The target was an acyl-CoA thioesterase from Micrococcaceae.

Target sequence: MPERFEMLIPLRWSDQDVNGHINNARIVTLMEEARVRWLNIKAAADGLDSFRCPKVVASLNVEYKKPVSYEDELKLVLDISRVGNGSFTVRHTGIQEGATVFTGTTVVVPLDPESNRPRKLTAAETAYLARYAETAPVAS

Starting nanobody, numbered sequentially along the chain: EVKLVESGGGLVQPGGSLRLSCAASGSLSGFRIVGWYRQTPGKQRDLVADITSDGDIIYGDSVKGRFTISRDNTKNTVYLQMNSLKPEDTAVYYCYGFSRSYSLYWGQGTQVTVSS

Backbone model:
Amino acid sequence: MPERFEMLIPLRWSDQDVNGHINNARIVTLMEEARVRWLNIKAAADGLDSFRCPKVVASLNVEYKKPVSYEDELKLVLDISRVGNGSFTVRHTGIQEGATVFTGTTVVVPLDPESNRPRKLTAAETAYLARYAETAPVAS
Amino acid sequence: EVKLVESGGGLVQPGGSLRLSCAASGSLSGFRIVGWYRQTPGKQRDLVADITSDGDIIYGDSVKGRFTISRDNTKNTVYLQMNSLKPEDTAVYYCYGFSRSYSLYWGQGTQVTVSS
């Protein structure tokens, strides 16, 4: 069974719109905060030091399924939908009270920390990401 | 180069409390996130708690309600108050800091042992 990265996301009262729902733009920020904690911090704790590098987002898509309530706990579940040669796609699922409130996909490109340019994924990085994918990654 | 030094670990009975400290040799203001991971032998490190520069706090599921993370910017120190300790909390606890320049720093770890 594939692994998933899960975390409870703190919500701020001040991020609510006039309807008492978390602002849609804030959701994008929460997605980034989860990716950093997984792909930069936890990945390093798991022994994948090369993922400490900066990463850039090549594209991002979010589908808002239900309003996100400040008053309920928000869980973010992250996994991998695609692994390419120099990029991979992170799937985000936001959950409140057992229901999906948003989904999102982010195409991520790791940078070489010295040159700040895009680089290929290493074999170790590809293997790490494959643990979080339902199927084996397709090589570039 | 910033160094992180943990202290406060030790042996404690189930139900007891400990307070861990993590002192930074430089300024904590350079860290976007500071916090704690722990590692049980033969297992991967797990998030215990972290706190952002904006004050947002995240706890791991197994410690929520029992542990409290805080920071003292004047002393450049991060604290982890651990209450209601259980044998499953036995681990090496590592302080970490994630900088705004995407550098990740780890302390050397401090052993916490919860045993009757």
């Amino acid at each position: 069974m594939p692994e998933r990265f899960e975390m409870l996301i703190p919500l701020r009262w001040s991020d609510q719109d006039v309807n008492g729902h978390i602002n849609n733009a804030r959701i994008v920020t929460l997605m980034e905060e989860a990716r950093v904690r997984w792909l930069n911090i936890k990945a390093a704790a798991d022994g994948l030091d090369s993922f400490r590098c900066p990463k850039v987002v090549a594209s991002l898509n979010v589908e808002y399924k239900k309003p996100v309530s400040y008053e309920d706990e928000l869980k973010l579940v992250l996994d991998i939908s695609r692994v390419g040669n120099g990029s991979f796609t992170v799937r985000h699922t936001g959950i409140q009270e057992g229901a999906t409130v948003f989904t999102g996909t982010t195409v991520v490109v790791p940078l070489d920390p010295e040159s700040n340019r895009p680089r290929k994924l290493t074999a170790a990085e590809t293997a790490y990401l494959a643990r979080y994918a339902e199927t084996a990654p397709v090589a570039s | 180069e910033v160094k992180l030094v943990e202290s406060g670990g030790g042996l404690v009975q189930p139900g007891g409390s400990l307070r861990l400290s993590c002192a930074a040799s430089g300024s904590l203001s350079g860290f976007r996130i500071v916090g704690w991971y722990r590692q049980t032998p033969g297992k991967q490190r797990d998030l215990v708690a972290d706190i952002t520069s904006d004050g947002d706090i995240i706890y791991g599921d197994s410690v929520k309600g029992r542990f409290t993370i805080s920071r003292d910017n004047t002393k450049n120190t991060v604290y982890l108050q651990m209450n209601s300790l259980k044998p499953e909390d036995t681990a090496v606890y590592y302080c970490y800091g994630f900088s705004r320049s995407y550098s990740l720093y780890w302390g050397q770890g401090t052993q916490v042992t919860v045993s009757s």

All structures and binding outcomes here were computed, and none was backed by experiment.

In the first step, the starting nanobody served as the template, the best design so far. For binding to the target, D54S/Y102Q/L104E was predicted to be very harmful. In the template, Asp54 of CDR2 formed a salt bridge with target Arg12. In CDR3, Tyr102 rested on target Pro54, while Leu104 lay against target Ile41 and made a backbone hydrogen bond to target Arg52. The variant could not be placed reliably, so no single swap could be blamed.

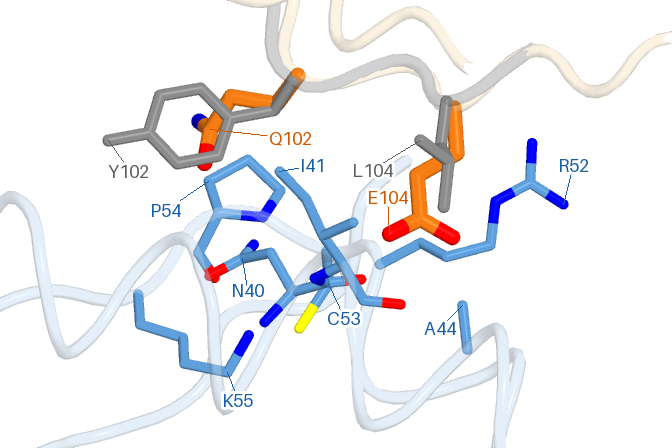
L104E and Y102Q overlaid on the template's pose near target Ile41, Arg52 and Pro54, with old side chains gray, new ones orange and target residues blue. Each close-up shows one of several predicted models, with close polar atoms joined by dashes; the text goes by what most predictions agree on, which may be fewer bonds.

By the calculations, D54S/I57V appeared to be neutral, and the template stayed. Ser54 replaced the salt bridge to target Arg12 with a hydrogen bond, and Val57, like the isoleucine before it, only grazed target Pro10. A negative charge at binder position 54 therefore seemed dispensable.

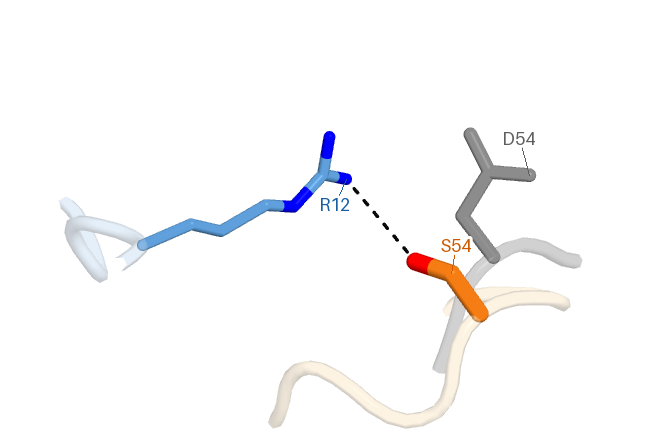
D54S beside target Arg12.

The predicted affinity conferred by I33Y/Y102S/L104D trailed that of the template. In CDR1, Ile33 had touched target Arg37; the larger Tyr33 also reached target Glu33, Val36 and Ile41, hydrogen bonding to the glutamate. Ser102 lost hold of target Pro54, and Asp104 gave up target Ile41 for a salt bridge with target Arg52. Elsewhere, contacts with target Lys42 appeared and binder Asp54 lost its salt bridge. The new polar pairings apparently did not repay the losses.

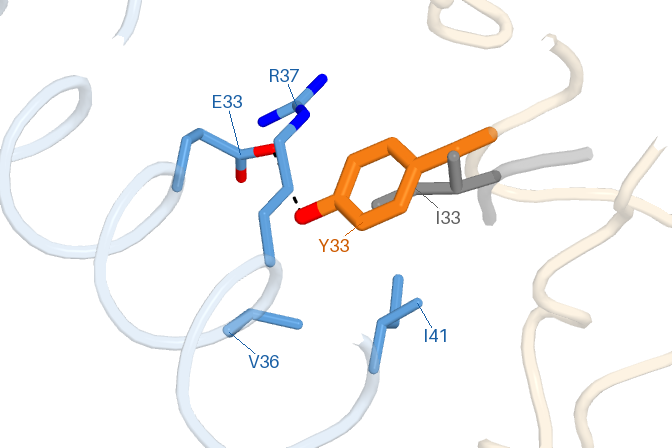
I33Y among target Glu33, Val36, Arg37 and Ile41.

The F98L/Y102N variant, modelled in complex with the target, was seemingly a stronger binder and became the template. In CDR3, Leu98 kept the phenylalanine's contacts with target Val36 and Ile41 but released target Asn40. Asn102 left target Pro54, hydrogen bonding instead to target Glu32 and, through a backbone contact, to Asn40. Binder Leu104 now paired backbone to backbone with target Arg52, although framework Lys64 lost its salt bridge to target Glu73. The smaller side chains may together have let CDR3 settle against the target helix.

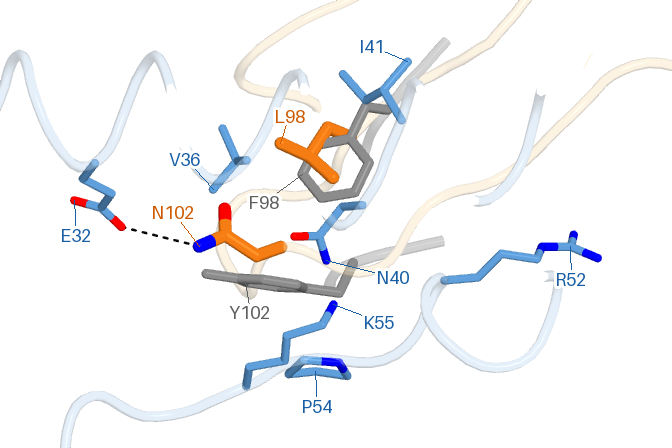
Y102N and F98L with target Glu32, Val36, Asn40 and Ile41.

Next to this new template, the D56E/Y96W variant was predicted to bind far worse. Glu56 in CDR2 preserved the salt bridge to target Arg12 and added packing against it and Pro10. Trp96 in CDR3 met target Ile41, as the tyrosine had. The visible loss was the backbone pairing of binder Leu104 with target Arg52. The bulkier indole might have displaced the loop, but the contacts hardly explained so large a drop.

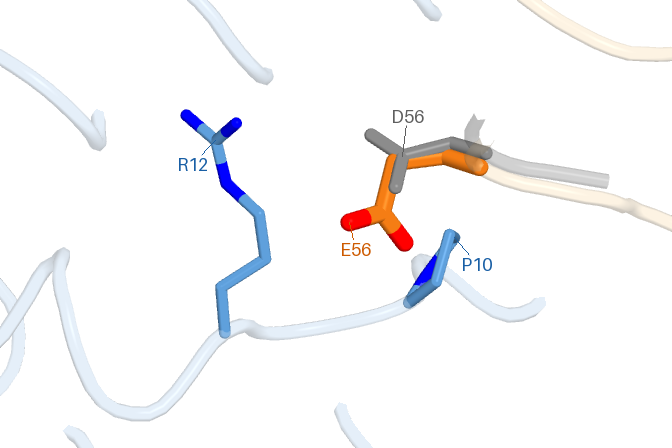
D56E beside target Pro10 and Arg12.

For binding in the model, Y96W/N102V was also very harmful. Trp96 again touched target Ile41, and the backbone pairing with target Arg52 again disappeared. Val102, with no polar side chain, gave up the hydrogen bonds to target Glu32 and Asn40 and only brushed the surface. Tryptophan was common to this step and the previous one, which cast suspicion on it without isolating its effect.

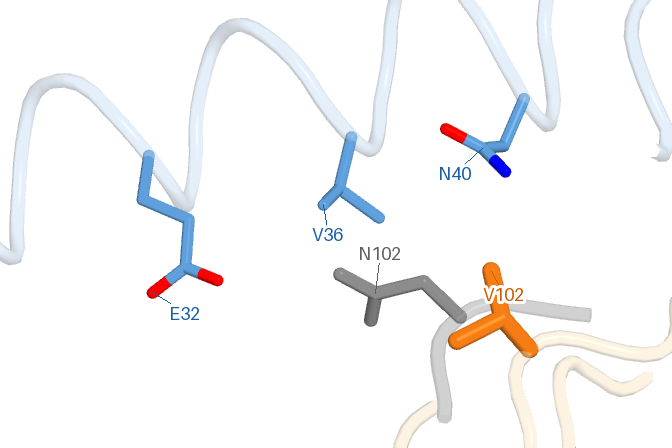
N102V near target Glu32, Val36 and Asn40.

In the predictions, Y96R/N102K appeared to compromise binding severely, and no dependable complex emerged. The swaps put long, positively charged side chains where Tyr96 had covered target Ile41 and Asn102 had bonded to target Glu32 and Asn40. Burying a charge against isoleucine is costly, which offered a possible explanation.

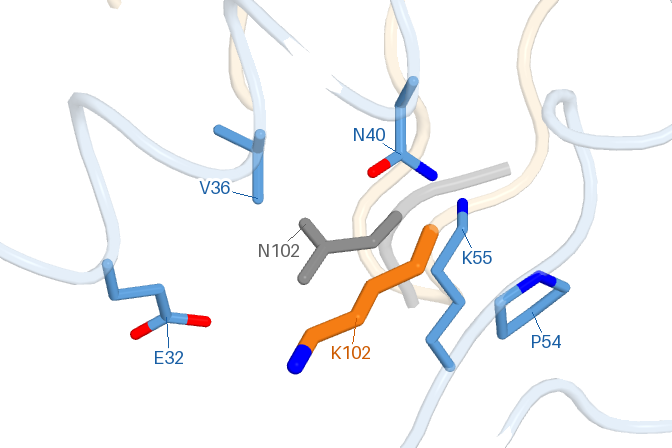
N102K overlaid on the template's pose near target Glu32, Val36 and Asn40.

The computed affinity conferred by R32K/L98F fell short of the template's. Arg32 in CDR1 had formed salt bridges with target Glu32 and Glu33, whereas Lys32 made no lasting contact despite its equal charge. Arginine's broad guanidinium group may have spanned the carboxylates more easily. Phe98 regained target Asn40 and binder Lys64 recovered its salt bridge, but the backbone bonds gained in step 4 vanished, consistent with leucine leaving CDR3 more room.

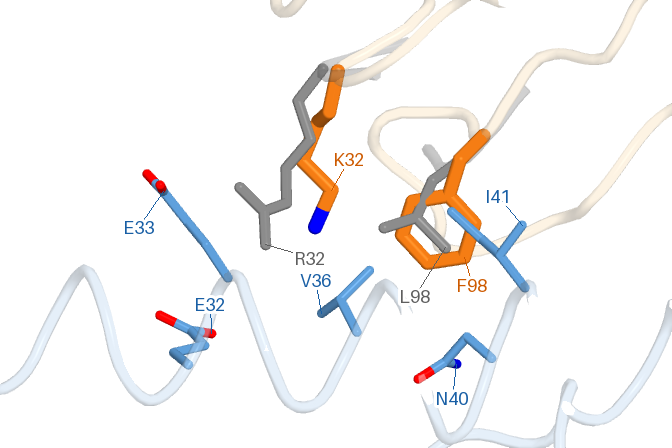
L98F and R32K with target Glu32, Glu33, Val36, Asn40 and Ile41.

The D56N/N102Y/S103A variant, modelled on the target, seemed a weaker binder. Asn56 lay against target Pro10 and Arg12 but could not form a salt bridge. Tyr102 kept a hydrogen bond to target Glu32 and leaned on Val36, losing the bond to Asn40. Ala103, like the serine it replaced in CDR3, scarcely reached the target. Either lost polar interaction might have mattered.

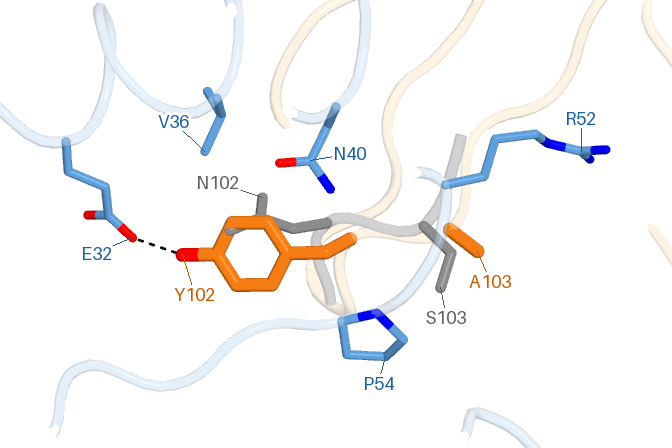
N102Y and S103A near target Glu32, Val36, Asn40 and Arg52.

Compared with the template, the I58L/N102Y variant was expected to bind worse. In CDR2, Leu58 stayed on target Arg37 but moved from target Pro10 to Met7. Tyr102 behaved as before, while binder Leu98 lost target Val36 and binder Leu104 lost its backbone pairing. The repeated decline with tyrosine suggested that the compact asparagine suited this position better.

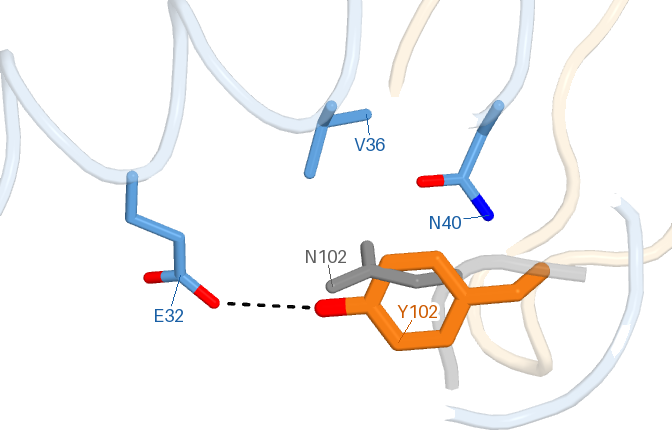
N102Y beside target Glu32, Val36 and Asn40.

For predicted binding, I33D/D56Q/S101W was highly detrimental, leaving no trustworthy pose. Asp33 replaced a hydrophobic contact on target Arg37 with a charge close to target Glu33. Gln56 removed a salt bridge partner for target Arg12, and Trp101 added bulk in CDR3 where serine had just skimmed target Pro54. Repulsion and crowding were both plausible causes.

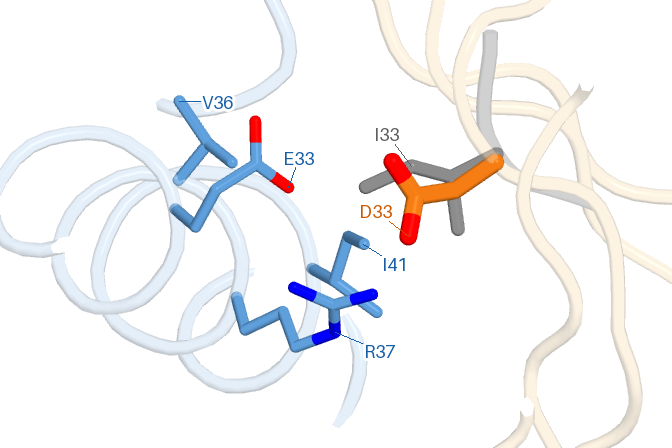
I33D overlaid on the template's pose among target Glu33, Val36, Arg37 and Ile41.

By the calculations, Y96N/S101A appeared to weaken binding greatly. Asn96 hardly reached target Ile41, and Ala101 lost the serine's faint contact. Binder Leu98 also slipped off target Val36, and the backbone bonds to target Asn40 and Arg52 disappeared. Since Ser101 had contributed little contact, the likelier reading was that Tyr96 helped seat the whole loop.

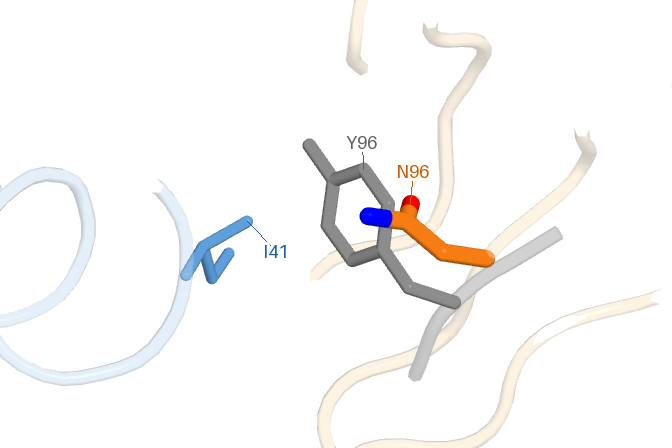
Y96N beside target Ile41.

The modelled affinity conferred by D54E/Y96V/L104F trailed that of the template. Glu54 kept the salt bridge to target Arg12 but sat near the like charge of target Glu33. Val96 lost target Ile41 altogether. Phe104 preserved the leucine's contacts and backbone pairing and spread onto target Asn40 and Ala44. Its ring may have partly replaced the missing tyrosine, since the decline was milder than in earlier steps that altered Tyr96.

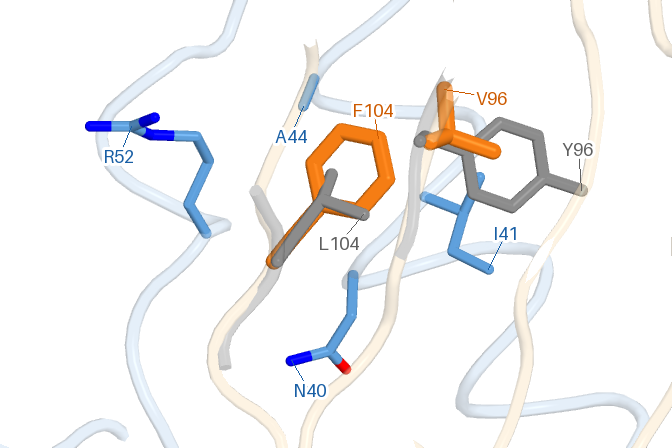
L104F and Y96V with target Asn40, Ile41, Ala44 and Arg52.

The D56S/Y105F variant, modelled in the complex, was seemingly a stronger binder and became the template. Ser56 gave up the salt bridge and only lightly touched target Pro10 and Arg12. Neither tyrosine nor phenylalanine at CDR3 position 105 held a stable contact. The contacts did not explain the gain, but they showed that the salt bridge from binder position 56 was not required.

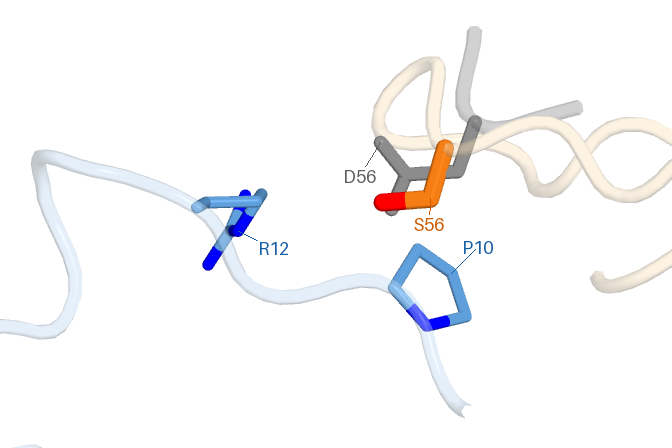
D56S near target Pro10 and Arg12.

Next to that template, the T52F/Y96D variant was predicted to bind far worse and could not be positioned with confidence. Phe52 put a large ring in CDR2 where threonine had just reached target Arg37. Asp96 replaced the aromatic cover on target Ile41 with a short, charged group. Earlier steps made the loss of Tyr96 the more natural suspect.

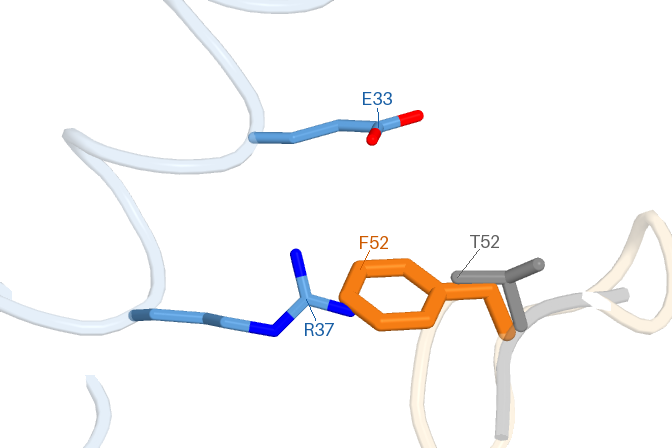
T52F overlaid on the template's pose near target Glu33 and Arg37.

For binding to the target, R32P/D54N/S101E was computed to be very harmful. None of the new side chains kept a lasting contact: Pro32 lost the salt bridge to target Glu32, Asn54 let go of target Arg12, and Glu101 left target Pro54. CDR3 also lost its backbone bonds, while the framework gained contacts with target Lys42 and Glu73. This suggested a shifted binder, perhaps because proline constrained CDR1.

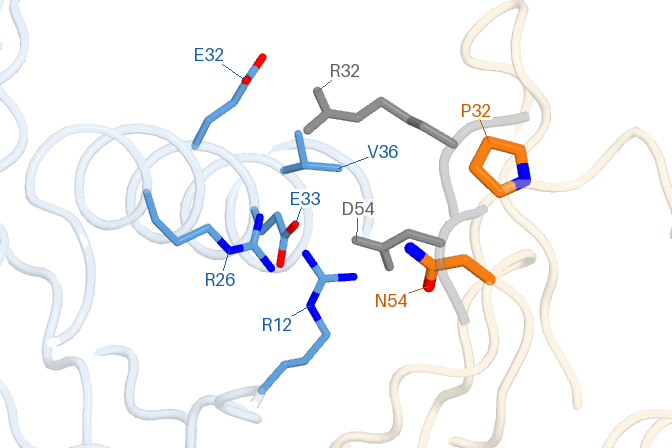
D54N and R32P near target Arg12, Glu32 and Glu33.

In the model, D54G/I57L/I58A appeared to boost binding, and the variant became the template. Gly54 held target Arg12 through a backbone hydrogen bond, without the aspartate's charge near target Glu33. Leu57 packed against target Pro10, which Ala58 vacated while keeping target Met7 and Arg37. Framework Tyr37 gained packing and a hydrogen bond at target Lys42. Binder Arg32 traded its salt bridge for contact with target Val36, while binder Ile33 left target Arg37 and binder Leu98 left Val36. A slimmer, less acidic CDR2 may have fitted more closely, though no swap was isolated.

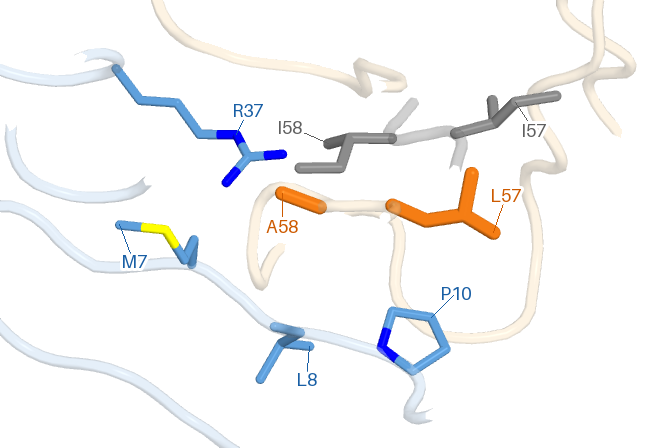
I58A and I57L with target Met7, Leu8, Pro10 and Arg37.

The predicted affinity conferred by R32Y/T52F/L98E was below that of the template. Tyr32 kept the contact with target Val36, and Phe52 extended from target Glu33 onto Val36 and Arg37. Glu98 hydrogen bonded to target Asn40 but abandoned Ile41. Binder Asn102 lost its own bond to that asparagine, and binder Tyr37 lost its hydrogen bond to target Lys42. Despite some added contacts, placing a carboxylate beside the hydrophobic patch probably carried a cost.

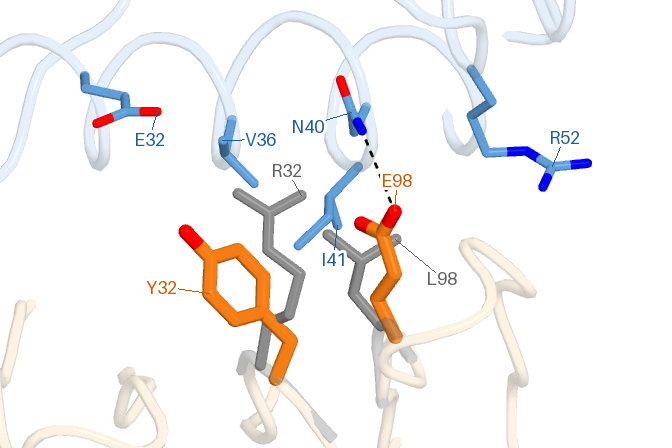
L98E and R32Y near target Val36, Asn40 and Ile41.

The template from step 17 was the best design overall. It carried F98L/Y102N, D56S/Y105F and D54G/I57L/I58A, and was predicted to bind far better than the starting nanobody, with a confidently modelled interface.

Final sequence: EVKLVESGGGLVQPGGSLRLSCAASGSLSGFRIVGWYRQTPGKQRDLVADITSGGSLAYGDSVKGRFTISRDNTKNTVYLQMNSLKPEDTAVYYCYGLSRSNSLFWGQGTQVTVSS

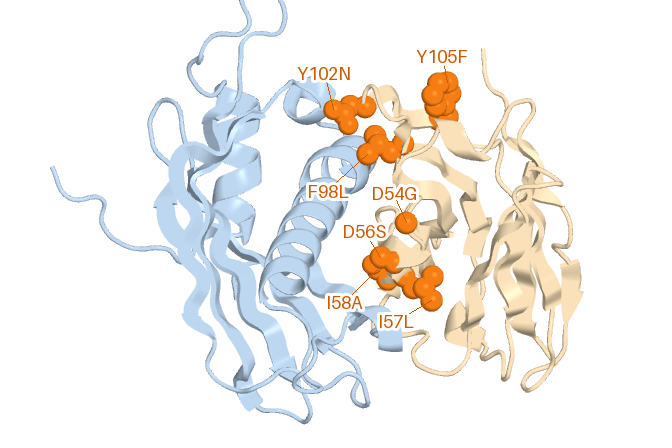
The final complex, with the target pale blue, the binder pale orange and the side chains that differ from the start as orange spheres.

Taken together, the predictions favored hydrophobic cover for the target helix around Ile41 and Ala45, supplied by binder Ile33, Tyr37, Tyr96, Leu98, Leu104 and Trp106. Every variant that replaced Tyr96 fared worse, although each carried other swaps. At the edge of this patch, they favored a compact polar residue at binder position 102, where asparagine finally bonded to target Asn40 and Arg52.

In CDR2, they favored small, uncharged residues at positions 54, 56 and 58, with leucine at 57 against target Pro10. Gly54 and Ser56 ended up hydrogen bonded to target Arg12 and Arg26, and binder Tyr59 paired its backbone with the target strand at Leu8. The final salt bridges joined binder Asp50, Asp46 and Lys64 to target Arg37, Lys42 and Glu73, respectively, but those positions were never varied. Arginine at binder position 32 was never bettered.

The predictions argued against new charges at binder positions 33, 96, 98 and 104, against tryptophan or small residues at 96, and against aromatic rings at 98 and 102. Because the swaps came in groups, these preferences remained inferences, but close fit and hydrophobic cover around target Ile41 appeared to matter more than extra charge pairs.